How does a small protein hold a surface crowded with positive charge? This site on a conjugal transfer repressor from Enterobacteriaceae mixes arginines and lysines with nonpolar side chains, and any partner must compete with water for its charged groups.

Target: METTTPVTHHASKATTRKNRAQRLLIKELFPALFQGNHPLPMKNGIKDDMLTQIVRRGLDISEEKLQQSLRACCCSQVYQMRIINGRARYDIDGKPVEEISKEDKKHARRRVNKYRKEYGLKPLKSALRGRRHTPSHSKEATAAVSERGLVK

Starting binder, a 93-residue minibinder: SSDDDDDEPEEQVYMFFDEAFQYLLGDIDEDDFQKAVAIIEGGKNVSLSGLFSELKDLYRRLKSEGKSDEEINEAFAAYLAEYAPEIIALLKQ

Predicted structure:
Amino acid sequence: METTTPVTHHASKATTRKNRAQRLLIKELFPALFQGNHPLPMKNGIKDDMLTQIVRRGLDISEEKLQQSLRACCCSQVYQMRIINGRARYDIDGKPVEEISKEDKKHARRRVNKYRKEYGLKPLKSALRGRRHTPSHSKEATAAVSERGLVK
Amino acid sequence: SSDDDDDEPEEQVYMFFDEAFQYLLGDIDEDDFQKAVAIIEGGKNVSLSGLFSELKDLYRRLKSEGKSDEEINEAFAAYLAEYAPEIIALLKQ
Repeated sequence: METTTPVTHHASKATTRKNRAQRLLIKELFPALFQGNHPLPMKNGIKDDMLTQIVRRGLDISEEKLQQSLRACCCSQVYQMRIINGRARYDIDGKPVEEISKEDKKHARRRVNKYRKEYGLKPLKSALRGRRHTPSHSKEATAAVSERGLVK
Repeated sequence: SSDDDDDEPEEQVYMFFDEAFQYLLGDIDEDDFQKAVAIIEGGKNVSLSGLFSELKDLYRRLKSEGKSDEEINEAFAAYLAEYAPEIIALLKQ
């Protein structure tokens, strides 16, 4: 007899524990980047900075393990909300070094809205409109568009 | 499960702060906010309504001072960092 198991609308408990362990591995190595068990918005190129420190400090983590662990950090809804709500990206010393781009915030909203749909929640209203209202200070936004190498 | 799961309560606290902030911004309606809070509370005998009242007061105060949404989020993060141990302890009971 086949039971109808309602597959969970979110990751399995085993996946959740694996992701947590991977985040805590990064926290152990780079604690200044973390608030609680999730990193602050991380600067572009954070992986290369971490690899440099891993070699310099003689740390026992492979590049592949680091990459997997960083993906676990970035996939968390806590992290994506920090991107949406925050102002800055931080280096491994916990110092703000970059502004979070509007494009990165837009991507984070899409990911959060996909998660919200899985939980039966409506999308964030700003994502439906594409944009809330424009602050009046932003001639710099035009220059940032011409510098499209920052995120990719 | 076999673990003491201090991560679950801490995660719930950060998720609650994010949901509350988005609700105060007007990006989440009341119905969805209550659903998200219920998910975060997970059927435990814990109410986050008092914490929400404090966050609402903080939001309104900083808004009246002319702070940006990002500056208010930074203040929420600072509030969380200061009070998270007390809140996490309540959620573990």

All structures here are computed, and the effect of each substitution is inferred from prediction rather than measured. Each mutant is made from the running best, initially the starting binder, and compared with it.

Problem. Binder D7 forms salt bridges with target R20 and R23, and binder K35 rests against target L121. Would the D7Q/K35W mutant outcompete the running best?

Solution. No, it is predicted to lose by a wide margin, with no reliable placement on the target. Removing a charge beside arginines could be costly, as could adding a bulky ring, but the two effects cannot be separated.

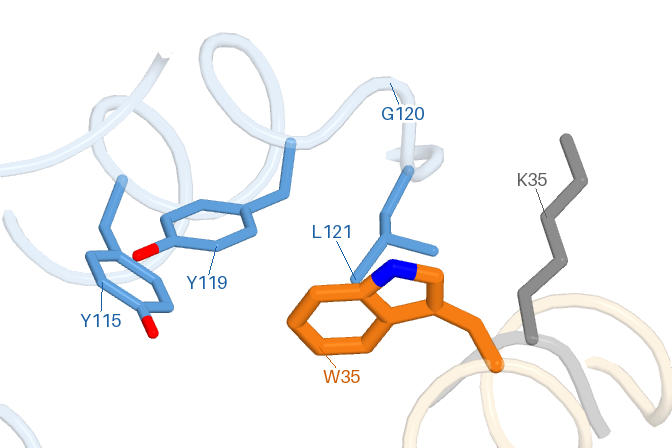
K35W laid onto the earlier pose near target Y115, Y119, G120 and L121, with the old side chain gray, the new one orange and target residues blue. The close-ups each come from a single predicted structure, whose polar contacts are dashed; the text goes by what most predictions agree on, which may be fewer bonds.

Problem. Binder G43 lies in a loop with no lasting target contact. Would G43K be expected to raise or lower binding?

Solution. Lower it, most likely. The lysine makes no lasting contact either, but the binder shifts, and its D7 loses the salt bridge to target R23. The loop may need glycine's flexibility, or added positive charge may suit this target poorly.

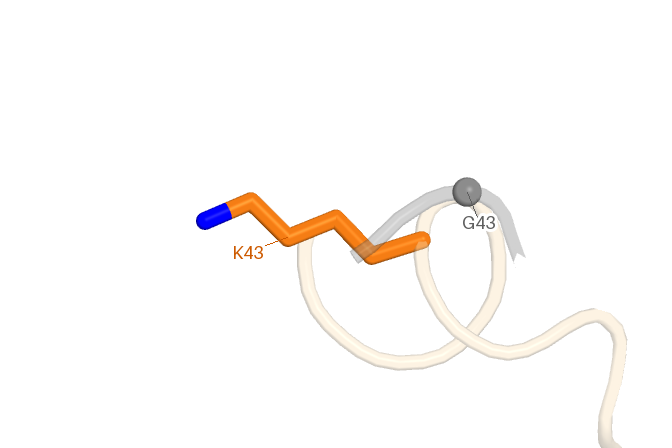
G43K, with no target residue close enough to draw.

Problem. Binder E10 lies against target G36 and hydrogen-bonds to N37, while binder E19 pairs with target R116. Is E10T/E19Y any cause for concern?

Solution. Yes, binding is predicted to worsen sharply, and no dependable pose emerges. Both substitutions remove an acid with a polar partner, so either could be responsible.

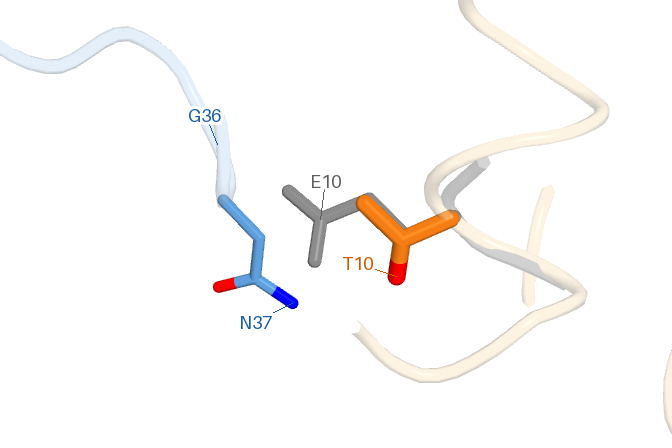
E10T laid onto the earlier pose beside target G36 and N37.

Problem. Binder D18, in the first helix, sits against target M81. How does D18F affect the thermodynamic favourability of binding?

Solution. It is predicted to fall steeply. Phenylalanine seems a reasonable neighbour for methionine, but the computed arrangement is too uncertain to explain why it fares poorly in this sequence.

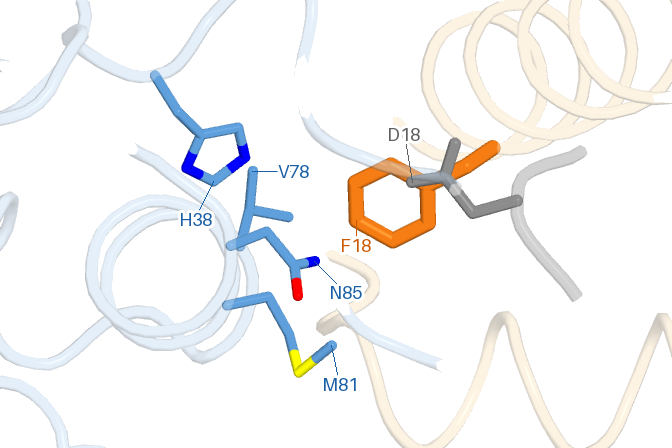
D18F with target H38, V78, M81 and N85.

Problem. Binder S1 has no stable contact, and binder M15 only grazes target V78 and Y115. How would S1L/M15F change engagement with the target?

Solution. It greatly strengthens predicted engagement, and this mutant becomes the running best. The pose shifts, yet L1 remains unengaged and F15 merely brushes target Y115 and L121. A rigid ring may help seat the first helix, but the contacts do not explain the gain, and neither substitution can claim it alone.

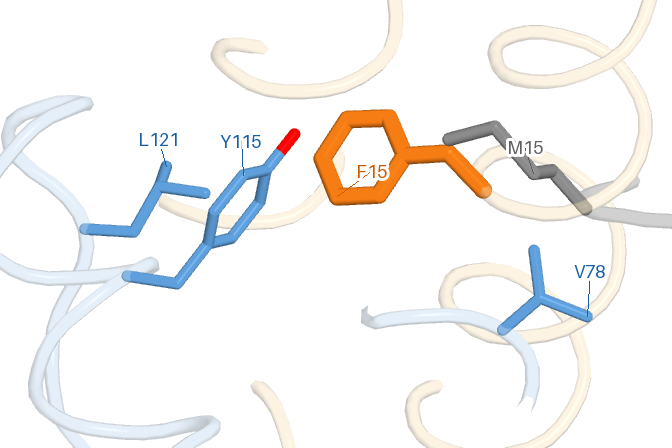
M15F with target V78, Y115 and L121.

Problem. Binder D29 forms a salt bridge with target K122, and the backbone of binder A77 hydrogen-bonds to target Q35. Would D29Q/A77E outcompete the running best?

Solution. Yes, plausibly it would, and both substitutions are carried forward. E77 hydrogen-bonds to target Q35. Q29 scarcely reaches K122, but binder D31 takes over the salt bridge in the shifted pose, which may offset the loss of D29.

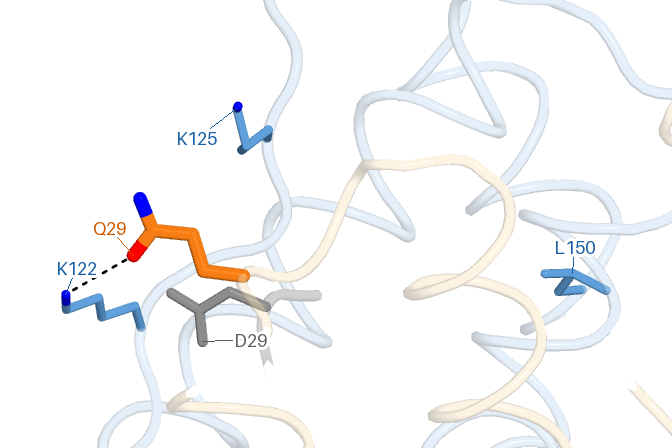
D29Q with target K122, K125 and L150.

Problem. Binder D7 now packs against target R20 and pairs with its charge. Would D7L be expected to raise or lower binding?

Solution. Lower it, most likely, so D7 stays. The pose moves, leaving leucine in faint contact with target Y119, while binder E11 picks up R20. This single substitution suggests that an acid at position 7 helps position the helix against the arginine.

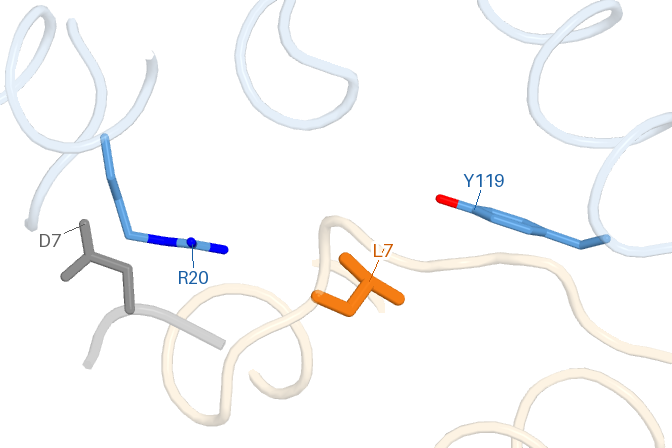
D7L with target R20 and Y119, the old binder laid onto the new pose.

Problem. Binder E8 just brushes target V7, and binder A36 just brushes target L121. Is E8N/A36L any cause for concern?

Solution. Yes, predicted binding is far worse. N8 grazes target R20, and L36 has no lasting contact. The binder shifts, trading several contacts and losing the hydrogen bond from its E77 to target Q35. Lost charge or added bulk might be to blame.

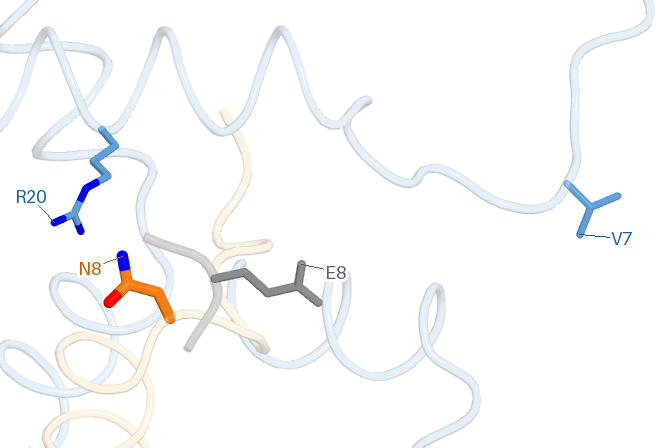
E8N with target V7 and R20.

Problem. Binder I28 nestles against target R116 and L124, while binder E71 lightly touches target R87. How does I28F/E71R affect the favourability of binding?

Solution. It drops greatly in the prediction, which finds no trustworthy pose. The ring may not fit where isoleucine does, and the new arginine may repel R87, but neither idea is tested alone.

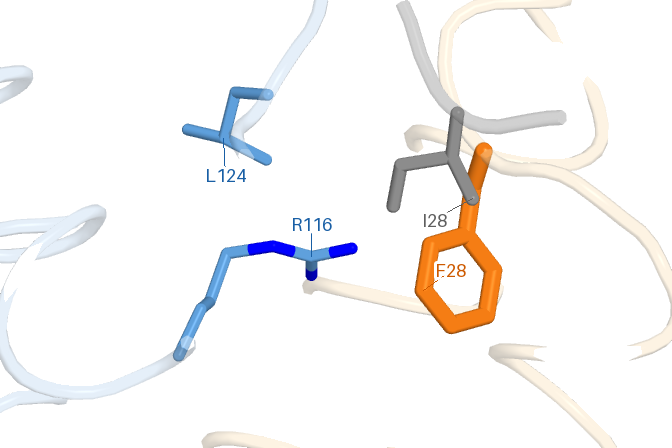
I28F with target R116 and L124.

Problem. Binder Q34, in the second helix, has no persistent target contact. How would Q34K change engagement?

Solution. It leaves predicted engagement about the same and is not adopted. The lysine also stays clear of the target, though binder E11 loses its packing on target H38. Added positive charge appears tolerable here.

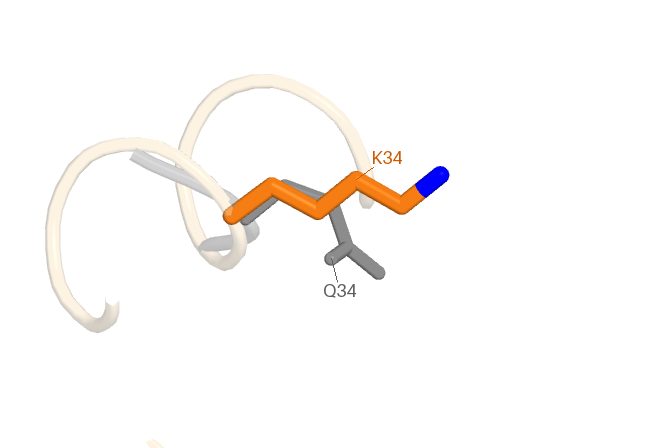
Q34K, with no target residue near enough to show.

Problem. Binder Y14 lies against target H38 and V78. Would Y14S outcompete the running best?

Solution. Plausibly not; they look evenly matched, and Y14 stays. Serine still touches V78 in a shifted pose, suggesting that the ring contributes less than its size implies.

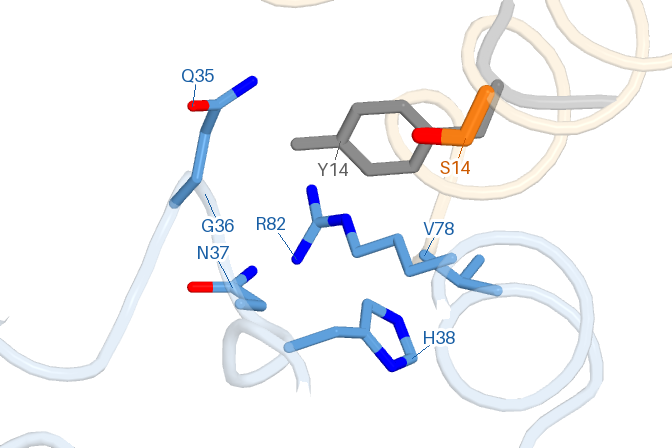
Y14S with target Q35, G36, N37, H38, V78 and R82.

Problem. Binder D18 still rests on target M81, and the running best now carries S1L/M15F/D29Q/A77E. Would D18F be expected to raise or lower binding here?

Solution. Raise it, most likely, and this mutant becomes the running best. The ring settles among target M81, I84, N85, V112 and L124, a largely nonpolar patch, and binder D7 regains target R23 as the pose shifts. The same substitution fared badly before, so the intervening changes presumably allow a pose that accommodates it.

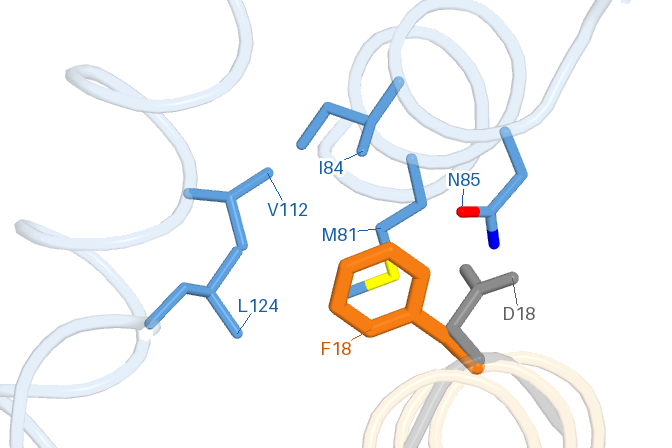
D18F with target M81, I84, N85, V112 and L124, the old binder laid onto the new pose.

Problem. Neither Q12 nor A84 of the binder stays in touch with the target. Is Q12L/A84R any cause for concern?

Solution. No, it seems to leave predicted binding alone, and the running best stands. L12 makes no lasting contact, while R84 reaches target G36, a touch that is perhaps too peripheral to matter.

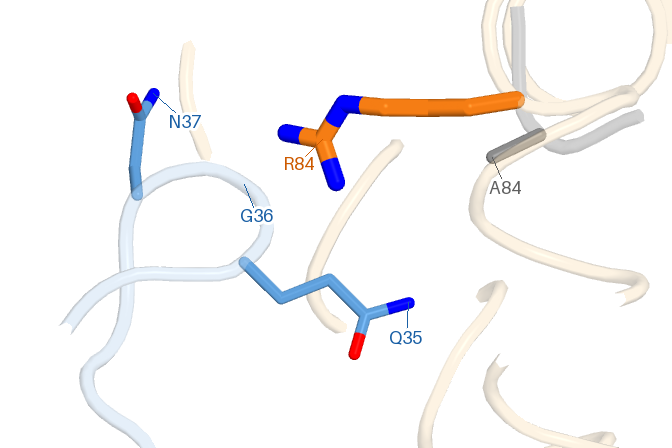
A84R with target Q35, G36 and N37.

Problem. Binder F18 occupies the patch around target M81, and binder N73 hydrogen-bonds to the backbone of target N85. How does F18S/N73G affect the favourability of binding?

Solution. It is predicted to be essentially unaffected, and the pair is not kept. G73 hardly touches N85, but S18 hydrogen-bonds to it and still contacts M81. Binder D31 also regains target K122, and binder E74 packs against target R87. These contacts may compensate for the missing ring.

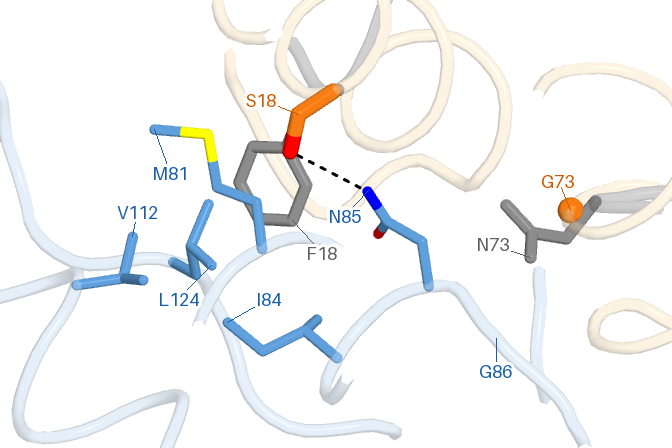
F18S/N73G with target M81, I84, N85, G86, V112 and L124.

Problem. Binder F18 sits in that same patch, while binder L25 has no regular target contact. How would F18L/L25S change engagement?

Solution. It greatly weakens predicted engagement. L18 only skims the patch, S25 stays unengaged, and the shifted binder loses the contacts of its D7 with target R20 and N37. Leucine may offer neither the ring's reach nor serine's hydrogen bond, or L25S may unsettle the binder's fold.

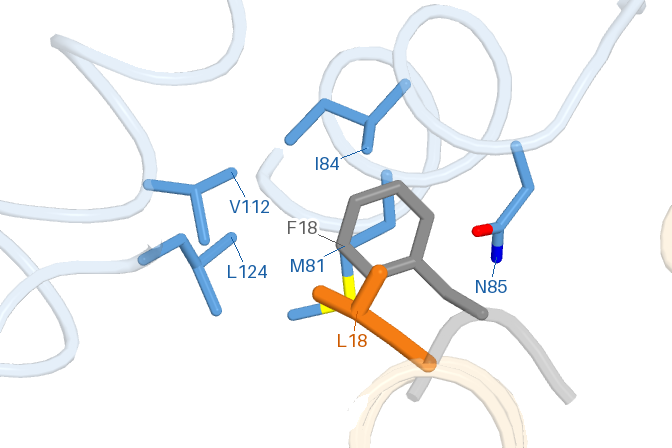
F18L with target M81, I84, N85, V112 and L124.

Problem. Binder D27 shares a backbone hydrogen bond with target K125 and a salt bridge with R129, while binder R60 has no lasting contact. Would D27N/R60Q outcompete the running best?

Solution. Plausibly not; they look evenly matched, so neither substitution is kept. N27 loses the salt bridge but retains the backbone bond, Q60 stays unengaged, and binder Q29 gains a hydrogen bond to target K122 as the pose shifts. The charge at position 27 appears dispensable in this pairing.

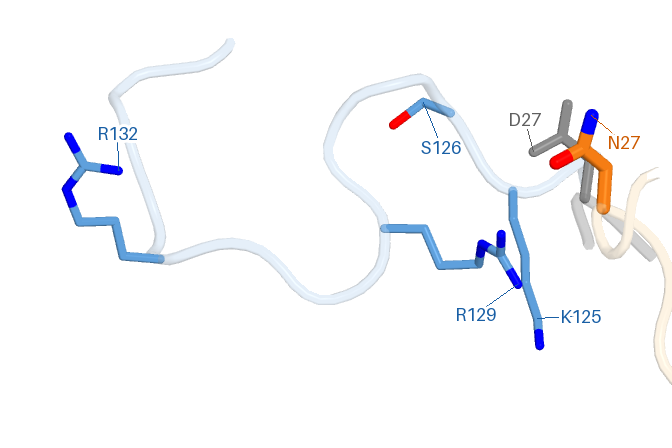
D27N with target K125, S126, R129 and R132.

The best design overall carries S1L/M15F/D18F/D29Q/A77E. It has a confidently modelled interface and is predicted to bind far better than the starting binder.

Final binder: LSDDDDDEPEEQVYFFFFEAFQYLLGDIQEDDFQKAVAIIEGGKNVSLSGLFSELKDLYRRLKSEGKSDEEINEAFEAYLAEYAPEIIALLKQ

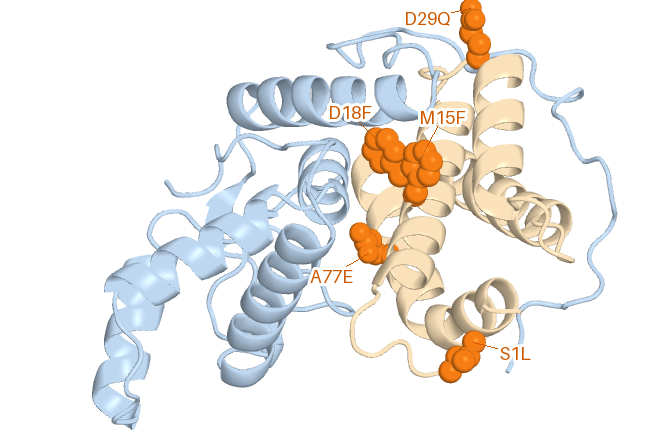
The whole final complex, with the target pale blue, the binder pale orange and side chains that differ from the start as orange spheres.

What, then, does this target want? The predictions favor acids facing its arginines. The clearest case is binder D7 against target R20 and R23. In the final model, binder E11 also pairs with target R23, binder E19 and D32 with target R116, binder E74 with target R87, and binder E77 with target R82, although none of these is tested alone.

Amid these charges, the predictions favor nonpolar packing: binder F15 against target M81 and Y115, binder I28 against target L124, and binder F18 in the patch around target M81 and V112. That last ring helps only in a suitable background, and serine can replace it when paired with N73G. Binder positions 14 and 34 look forgiving.

The predictions argue against leucine at binder position 7 and lysine in place of G43. They also disfavor D7Q/K35W, E10T/E19Y, E8N/A36L, I28F/E71R and F18L/L25S as pairs. Most of these trade an acid away while adding bulk elsewhere, a combination to treat cautiously on this positively charged surface.